The target was a DUF4440 domain-containing protein from Sphingopyxis. Its binding site spanned a set of strands and the neighbouring helices and loops, mixing aromatic and aliphatic side chains with polar and charged ones.

Target sequence: MQVIEAIAACDEALRTAMLAGDAEALEQLLADDMIFVDQQGVRRSRDDDIAAHRSGLLDLSSLDFRGDRLVRPYGDLASVVVTTDVAGSYGGTAFFGTFSYLRLWKQQGDRWQIILAQCTACPSSEL

The binder was a nanobody, numbered here sequentially along its chain rather than by an antibody scheme.

Starting nanobody: EVQLVESGGGLVQAGGSLRLSCAASGFTAGLYTTTWYRQAPGKEREWVAAIGNTGETRYADSVKGRFTISRDNSKNTVYLQMNSLKPEDTAVYYCNVVMVLGLLPTESYWGQGTQVTVSS

The predicted pose of the binder on its target:
Amino acid sequence: MQVIEAIAACDEALRTAMLAGDAEALEQLLADDMIFVDQQGVRRSRDDDIAAHRSGLLDLSSLDFRGDRLVRPYGDLASVVVTTDVAGSYGGTAFFGTFSYLRLWKQQGDRWQIILAQCTACPSSEL
Amino acid sequence: EVQLVESGGGLVQAGGSLRLSCAASGFTAGLYTTTWYRQAPGKEREWVAAIGNTGETRYADSVKGRFTISRDNSKNTVYLQMNSLKPEDTAVYYCNVVMVLGLLPTESYWGQGTQVTVSS
């Protein structure tokens, strides 16, 4: 139960860092060898994700959850599944959408880091 | 190679209608936001309408009730139906995609545009 609360807090720190464009906070939350699989099935790295924030092109205006995070601990691992409404601009052009995120957190000493994540686009009417 | 190709522009009298198409290739348009922008000579580019991955649509106040954005996923094409056209709708219309890839958007792409001219 305290692991579930700890993971929810880490995942909230991720959301806050993304909204703030805080690349240094992201470096603390994302494992060096993190793999992200995007909604086209393309493999992306931690550095790709951080570079987008450092580019100055990305301005996230909202990351709003539909419902609660589903958190499941597995020893020194924990999964988070959450449907998120995303909005912002990139290079001055607006975007918005709804995505289901799967994130796998791993305990690295006294800290948790994301080692694997995937995004799926989802219909808004399929609550 | 991501590409967007606009078509359907032309000359039309005020009160008329046109349907613009934005044909996408190299990616699946339904996974992302596709947006129509327009730019009249000497003016800044203006946001017009957008359709998100869920099919949710958004419109600028100046076009609400007259324009409808839609997507046909089987043709990988986004449309802008423009009704009750006015001379002030005269512009080059561009489609744009922002690719939201996982945690973050990483790319933005533009078409070359299609001219719409509305005569009085």

All structures and outcomes were computed, with each verdict resting on a modelled interface and none on an experiment. Each mutant was built on, and compared with, the best design so far, called the incumbent.

The first mutant combined G52F and L104Y. In the binder, Gly52 of CDR2 only grazed the target's Phe96, while Leu104 of CDR3 lay against target Asp49, His53 and Leu58. The pair was predicted to destabilize the complex severely. No reliable binding pose emerged. Either aromatic ring might have been too bulky, but their effects could not be separated.

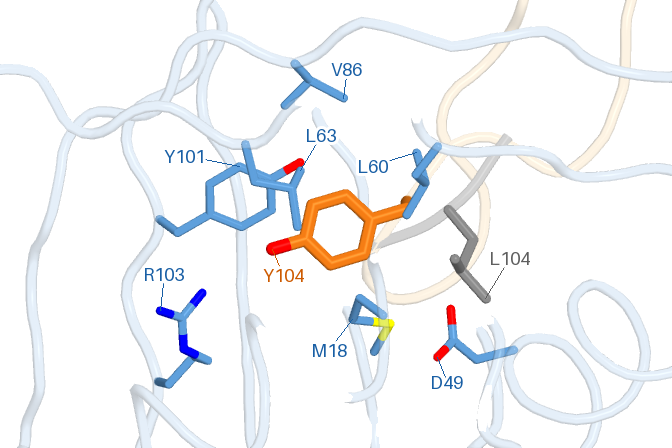
L104Y is shown near target Met18, Asp49, Leu60 and Tyr101, with the old side chain gray, the new one orange and target residues blue. Each close-up shows one of several predicted models, with close polar atoms joined by dashes; the text follows the consensus of the predictions, so the two can differ.

P105L replaced a CDR3 proline that rested on the target's Leu58 and Phe95. It was expected to enhance affinity, and this mutant became the incumbent. Leu105 lay elsewhere, against target Arg44, Asp48, Asp49 and Ala52, with a backbone hydrogen bond to Asp49. Proline restricts the backbone and has no amide hydrogen, so its removal probably let the loop resettle and bond there.

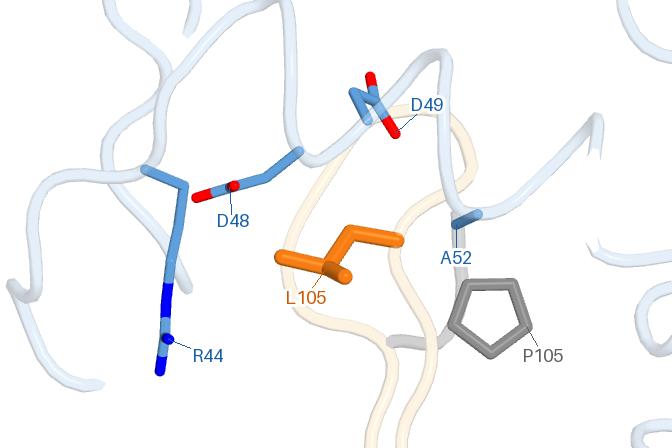
P105L is shown with target Arg44, Asp48, Asp49 and Ala52, the old binder overlaid on the new pose.

Next came F27E with L104I. Phe27 in CDR1 scarcely reached the target's Gln40, whereas Leu104 now packed against target Met18, Leu26, His53 and Leu58. Predicted affinity fell sharply. Ile104 traded target Leu26 for Leu60, and Glu27 remained peripheral, but binder Thr28 and Tyr32 lost interactions with Gln40. A disturbed CDR1 or a poorer fit at position 104 could have been responsible.

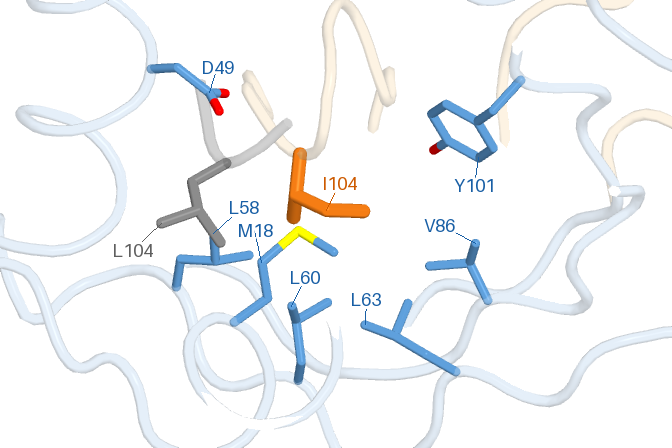
L104I is shown among target Met18, Asp49, Leu58 and Leu60.

L101R changed a CDR3 leucine that leaned on the target's Arg44. Expected affinity stayed about level, and the incumbent stood. Arg101 formed a salt bridge with target Asp38 but also sat near the positive Arg44, so attraction and repulsion may have cancelled.

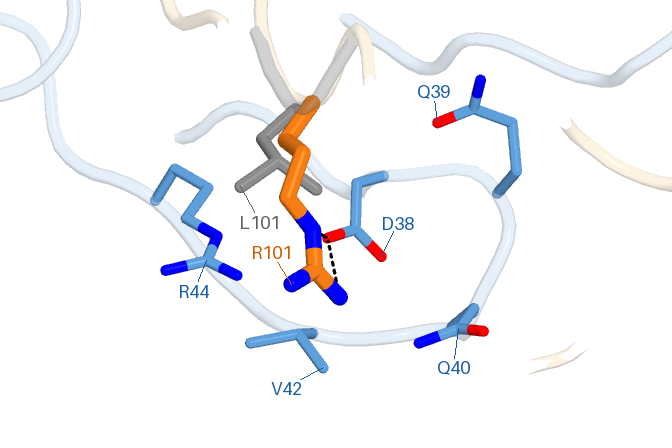
L101R is shown beside target Asp38 and Arg44.

In CDR3, T106P removed a threonine that touched the target's Tyr90 and hydrogen-bonded to it through the backbone. The complex was predicted to be far less stable. Pro106 touched target Leu58 and Tyr90, but the hydrogen bond was gone, and binder Leu101 and Leu104 each lost some packing. The rigid ring probably distorted the loop.

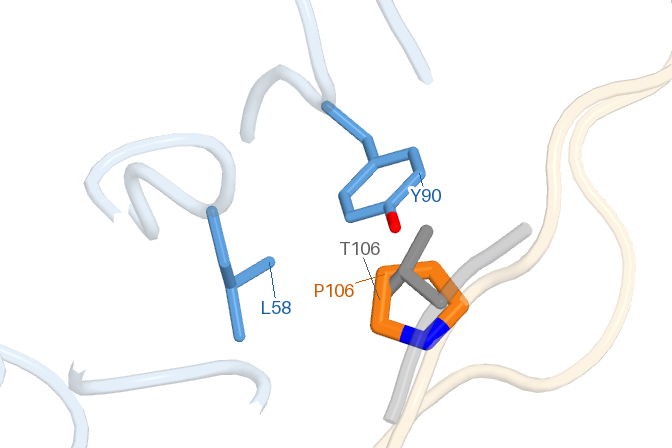
T106P is shown with target Leu58 and Tyr90.

N53M altered a CDR2 asparagine that lay against target Gly97 and Ala121 and hydrogen-bonded to the backbone of target Thr98. A large loss of affinity was expected. The mutant had no dependable pose, plausibly because methionine is longer and cannot stand in for an amide that bonds to exposed backbone.

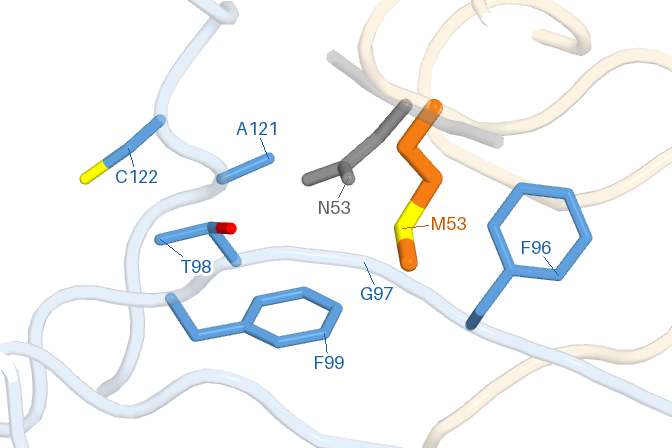
N53M is shown near target Gly97, Thr98 and Ala121.

R58K swapped one positive side chain for another where CDR2 met the target's Phe96. Predicted stability hardly moved, and the substitution was not kept. Lysine made the same contact, suggesting that arginine's guanidinium group was dispensable.

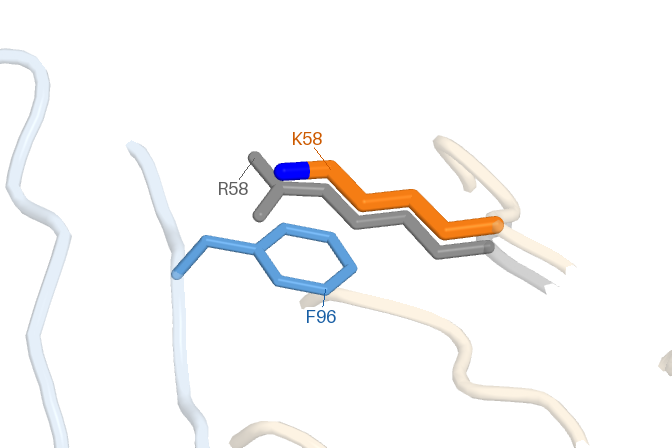
R58K is shown against target Phe96.

L103F enlarged a CDR3 residue that touched target Leu30, Met34 and Phe36 and made a backbone hydrogen bond to Asp49. This was predicted to stabilize the complex, giving a new incumbent. Phe103 retained those interactions and also packed against the target's Leu14, Met18, Asp49, Arg103, Ile114 and Ala117. The ring apparently filled a largely hydrophobic pocket in which leucine had left room.

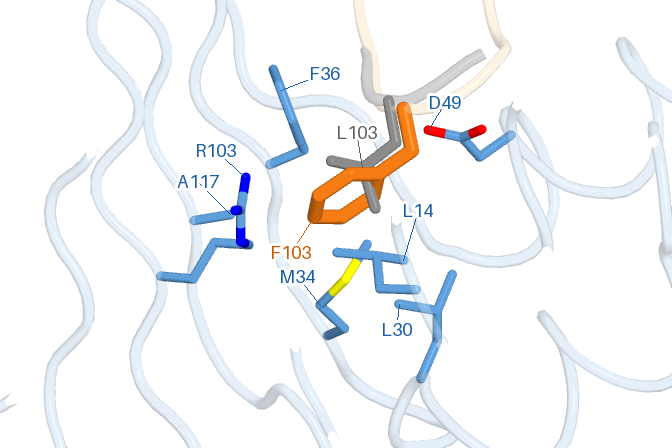
L103F is shown among target Leu14, Leu30, Met34, Phe36 and Ala117.

With E56Y, an aromatic ring replaced a CDR2 glutamate lying on the target's Phe96. The substitution was expected to reduce affinity. Tyr56 touched the same residue and gained no new partner, so the contacts did not explain the decline.

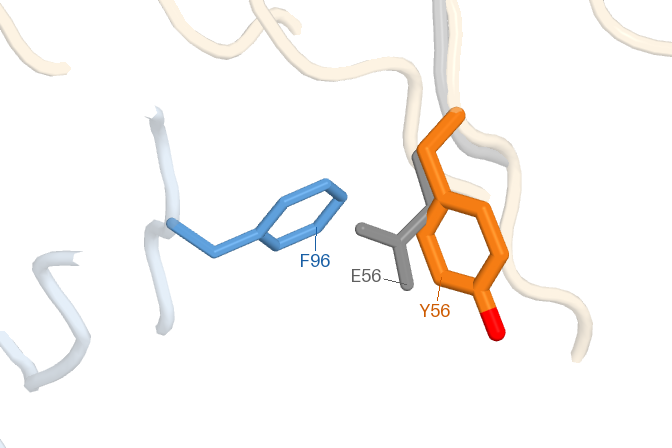
E56Y is shown beside target Phe96.

G102N added a side chain where CDR3 merely brushed target Phe36 and Asp49. The prediction was for essentially unchanged affinity, so glycine stayed. Asn102 packed on both residues and hydrogen-bonded to the backbone of target Ser45. Binder Thr54 and Leu105 lost some packing, however, perhaps offsetting the gain.

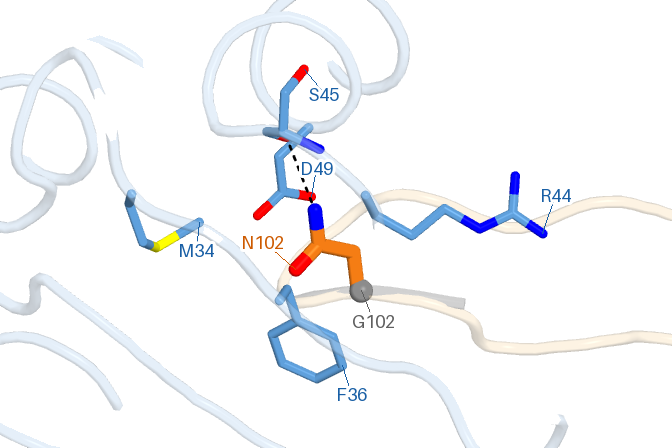
G102N is shown with target Phe36, Ser45 and Asp49.

T28V and R58Y were tried together. Thr28 in CDR1 made a backbone hydrogen bond to the target's Gln40, and Arg58 lay on target Phe96. This mutant was predicted to destabilize the complex. Both interactions survived, but binder Glu56 lost its contact with Phe96. Tyr58 may have displaced it, although a cost from Val28 could not be excluded.

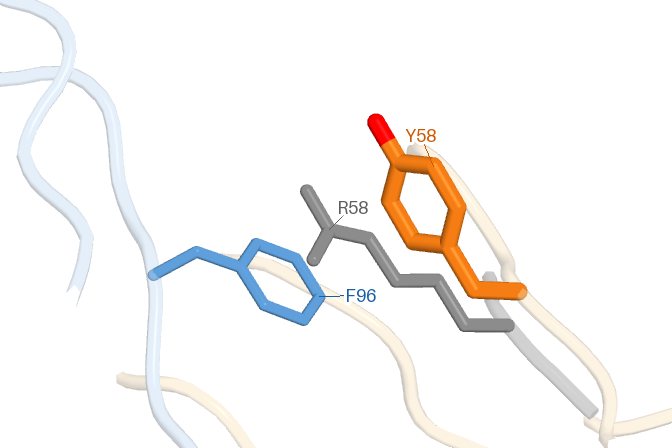
R58Y is shown next to target Phe96.

Another mutant paired V100L with L101R in CDR3. Val100 touched target Phe95 and made a backbone hydrogen bond to Gln39, while Leu101 now lay against target Asp38 and Arg44. Together they were expected to enhance affinity, and both entered the incumbent. Leu100 kept valine's interactions, and Arg101 again formed a salt bridge with Asp38, close to Arg44. Binder Tyr32 gained a hydrogen bond to target Gln39, while binder Thr106 lost its bond to Tyr90. L101R alone had been neutral in an earlier incumbent, which hinted at a role for Leu100 or the combination without isolating either.

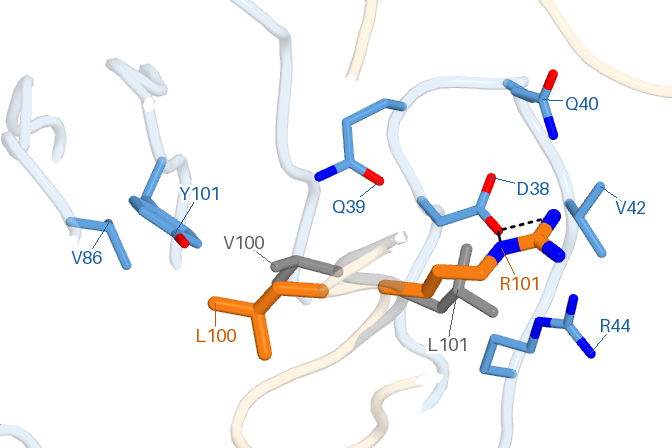
V100L and L101R are shown near target Asp38, Gln39 and Arg44.

Y32R replaced the CDR1 tyrosine that packed against target Gln39 and Gln40 and hydrogen-bonded to the former. Expected affinity dropped steeply. Arg32 found no stable partner, and binder Thr28 and Leu31 also lost interactions with Gln40. A new salt bridge from binder Glu107 to target Arg44 did not compensate. The tyrosine ring probably helped seat CDR1 on the glutamines.

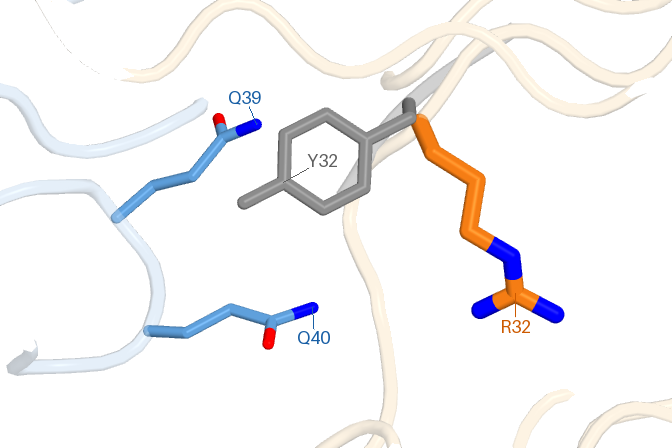
Y32R is shown with target Gln39 and Gln40.

Next door, L31S shortened a binder side chain that rested on target Gln39, Gln40 and Ala121. A less stable complex was predicted. Ser31 made only glancing contacts, and the hydrogen bond from binder Tyr32 to Gln39 disappeared. Serine was probably too small to cover this patch.

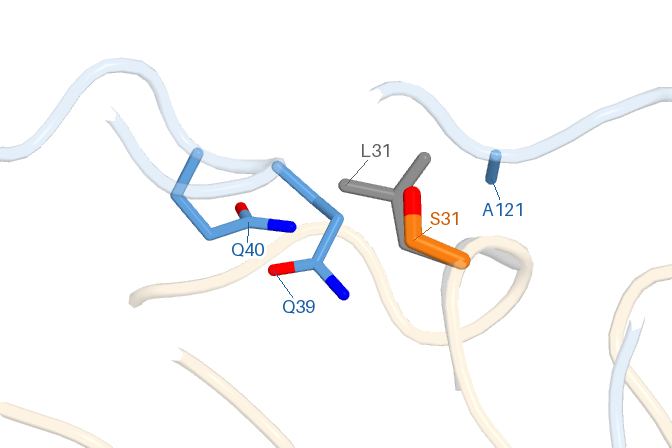
L31S is shown near target Gln39, Gln40 and Ala121.

F103Y added a hydroxyl to the binder ring lodged among target Leu14, Met18, Leu30, Met34 and Phe36. It was predicted to leave stability much the same, and phenylalanine was retained. Tyr103 occupied the same pocket, gaining the target's Tyr101 but losing its Met34 and Arg103 and the packing on Asp49. The pocket seemed to tolerate the hydroxyl without rewarding it.

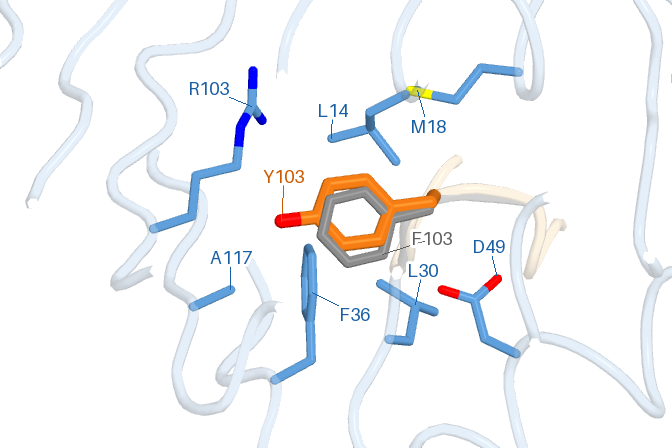
F103Y is shown among target Leu14, Met18, Leu30 and Phe36.

G52E and G102R put charges in place of two binder glycines, the first just reaching target Phe96 and the second target Phe36 and Asp49. The pair was expected to reduce affinity greatly. No trustworthy pose was obtained. Both mutants that replaced Gly52 ended this way, suggesting little room there, but each carried a second substitution. Arg102 might also have been too large where asparagine had fitted.

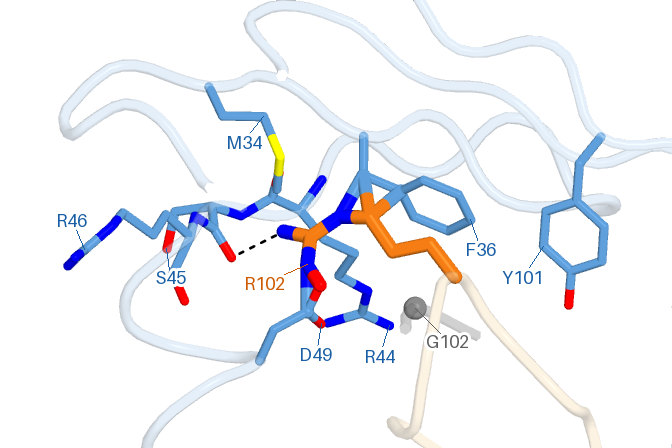
G102R is shown near target Phe36, Arg44 and Asp49.

V98Y and R101W introduced large aromatics into CDR3. Val98 had packed on target Thr93 and Phe95, and Arg101 had held the salt bridge to target Asp38. The predicted destabilization was large. Tyr98 additionally reached target Tyr90, and Trp101 touched target Asp38, Gln39 and Arg44, but the salt bridge vanished and binder Thr33 and Asn53 lost packing. Since leucine had served at position 101 without a salt bridge, excess bulk at one or both positions seemed the likelier cause.

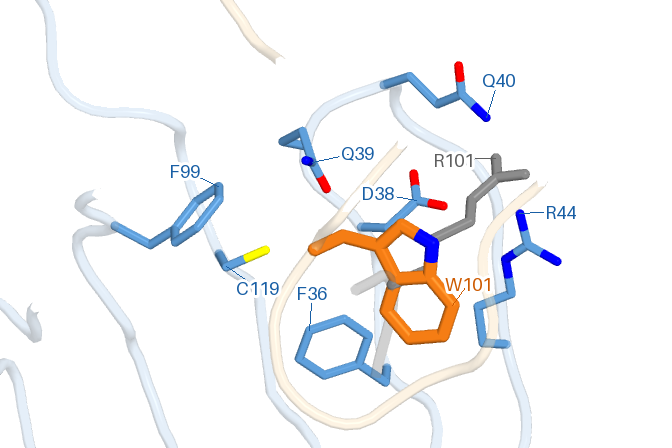
R101W is shown with target Asp38, Gln39 and Arg44.

T33S removed a methyl group from a CDR1 residue that touched target Phe95 and Phe96 and hydrogen-bonded to the backbone of Phe96. Affinity was expected to rise, and the mutant became the incumbent. Ser33 kept the bond and the packing on Phe96 but no longer touched Phe95. Binder Tyr32 gained a hydrogen bond to target Gln40, and binder Val98 and Trp110 reached target Tyr90 and Thr93 respectively, although other contacts lapsed. The smaller side chain may have let the surfaces settle together more comfortably.

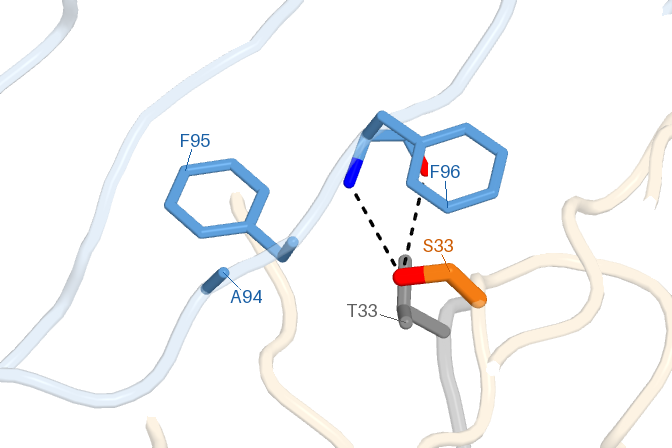
T33S is shown beside target Ala94, Phe95 and Phe96.

The best design overall carried T33S, V100L, L101R, L103F and P105L. It had a confidently modelled interface and was predicted to form a far more stable complex than the starting nanobody.

Final nanobody: EVQLVESGGGLVQAGGSLRLSCAASGFTAGLYSTTWYRQAPGKEREWVAAIGNTGETRYADSVKGRFTISRDNSKNTVYLQMNSLKPEDTAVYYCNVVMLRGFLLTESYWGQGTQVTVSS

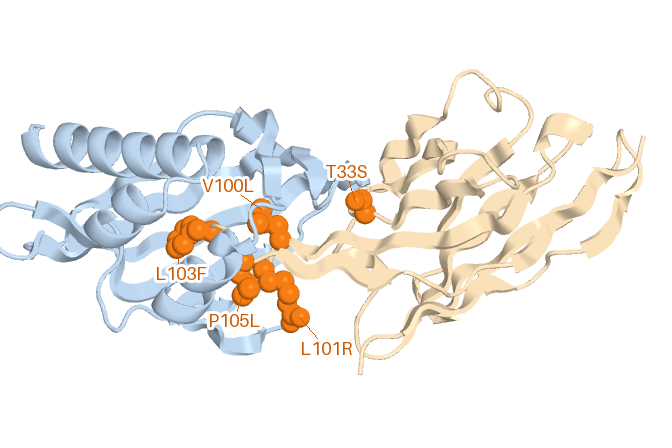
The final complex is shown with the target pale blue, the binder pale orange and side chains that differ from the start as orange spheres.

For this target, the predictions favored an aromatic ring, phenylalanine or tyrosine, at binder position 103, filling the pocket around target Leu14, Met18, Leu30 and Phe36. The best design followed it with leucines at 104 and 105, the backbone of this stretch bonding to target Asp49. Leu100 with Arg101 was favored as a pair beside target Asp38 and Gln39. Elsewhere, the predictions favored binder Leu31 and Tyr32 against target Gln39 and Gln40, and the small polar Ser33 and Asn53 bonding to the target backbone at Phe96 and Thr98. Arginine and lysine served about equally at binder position 58.

The predictions disfavored proline at binder positions 105 and 106, serine at 31, arginine at 32, methionine at 53 and tyrosine at 56. Replacing binder Gly52 or Leu104, or adding large aromatics at 98 and 101, also looked risky, although that evidence came only from double substitutions.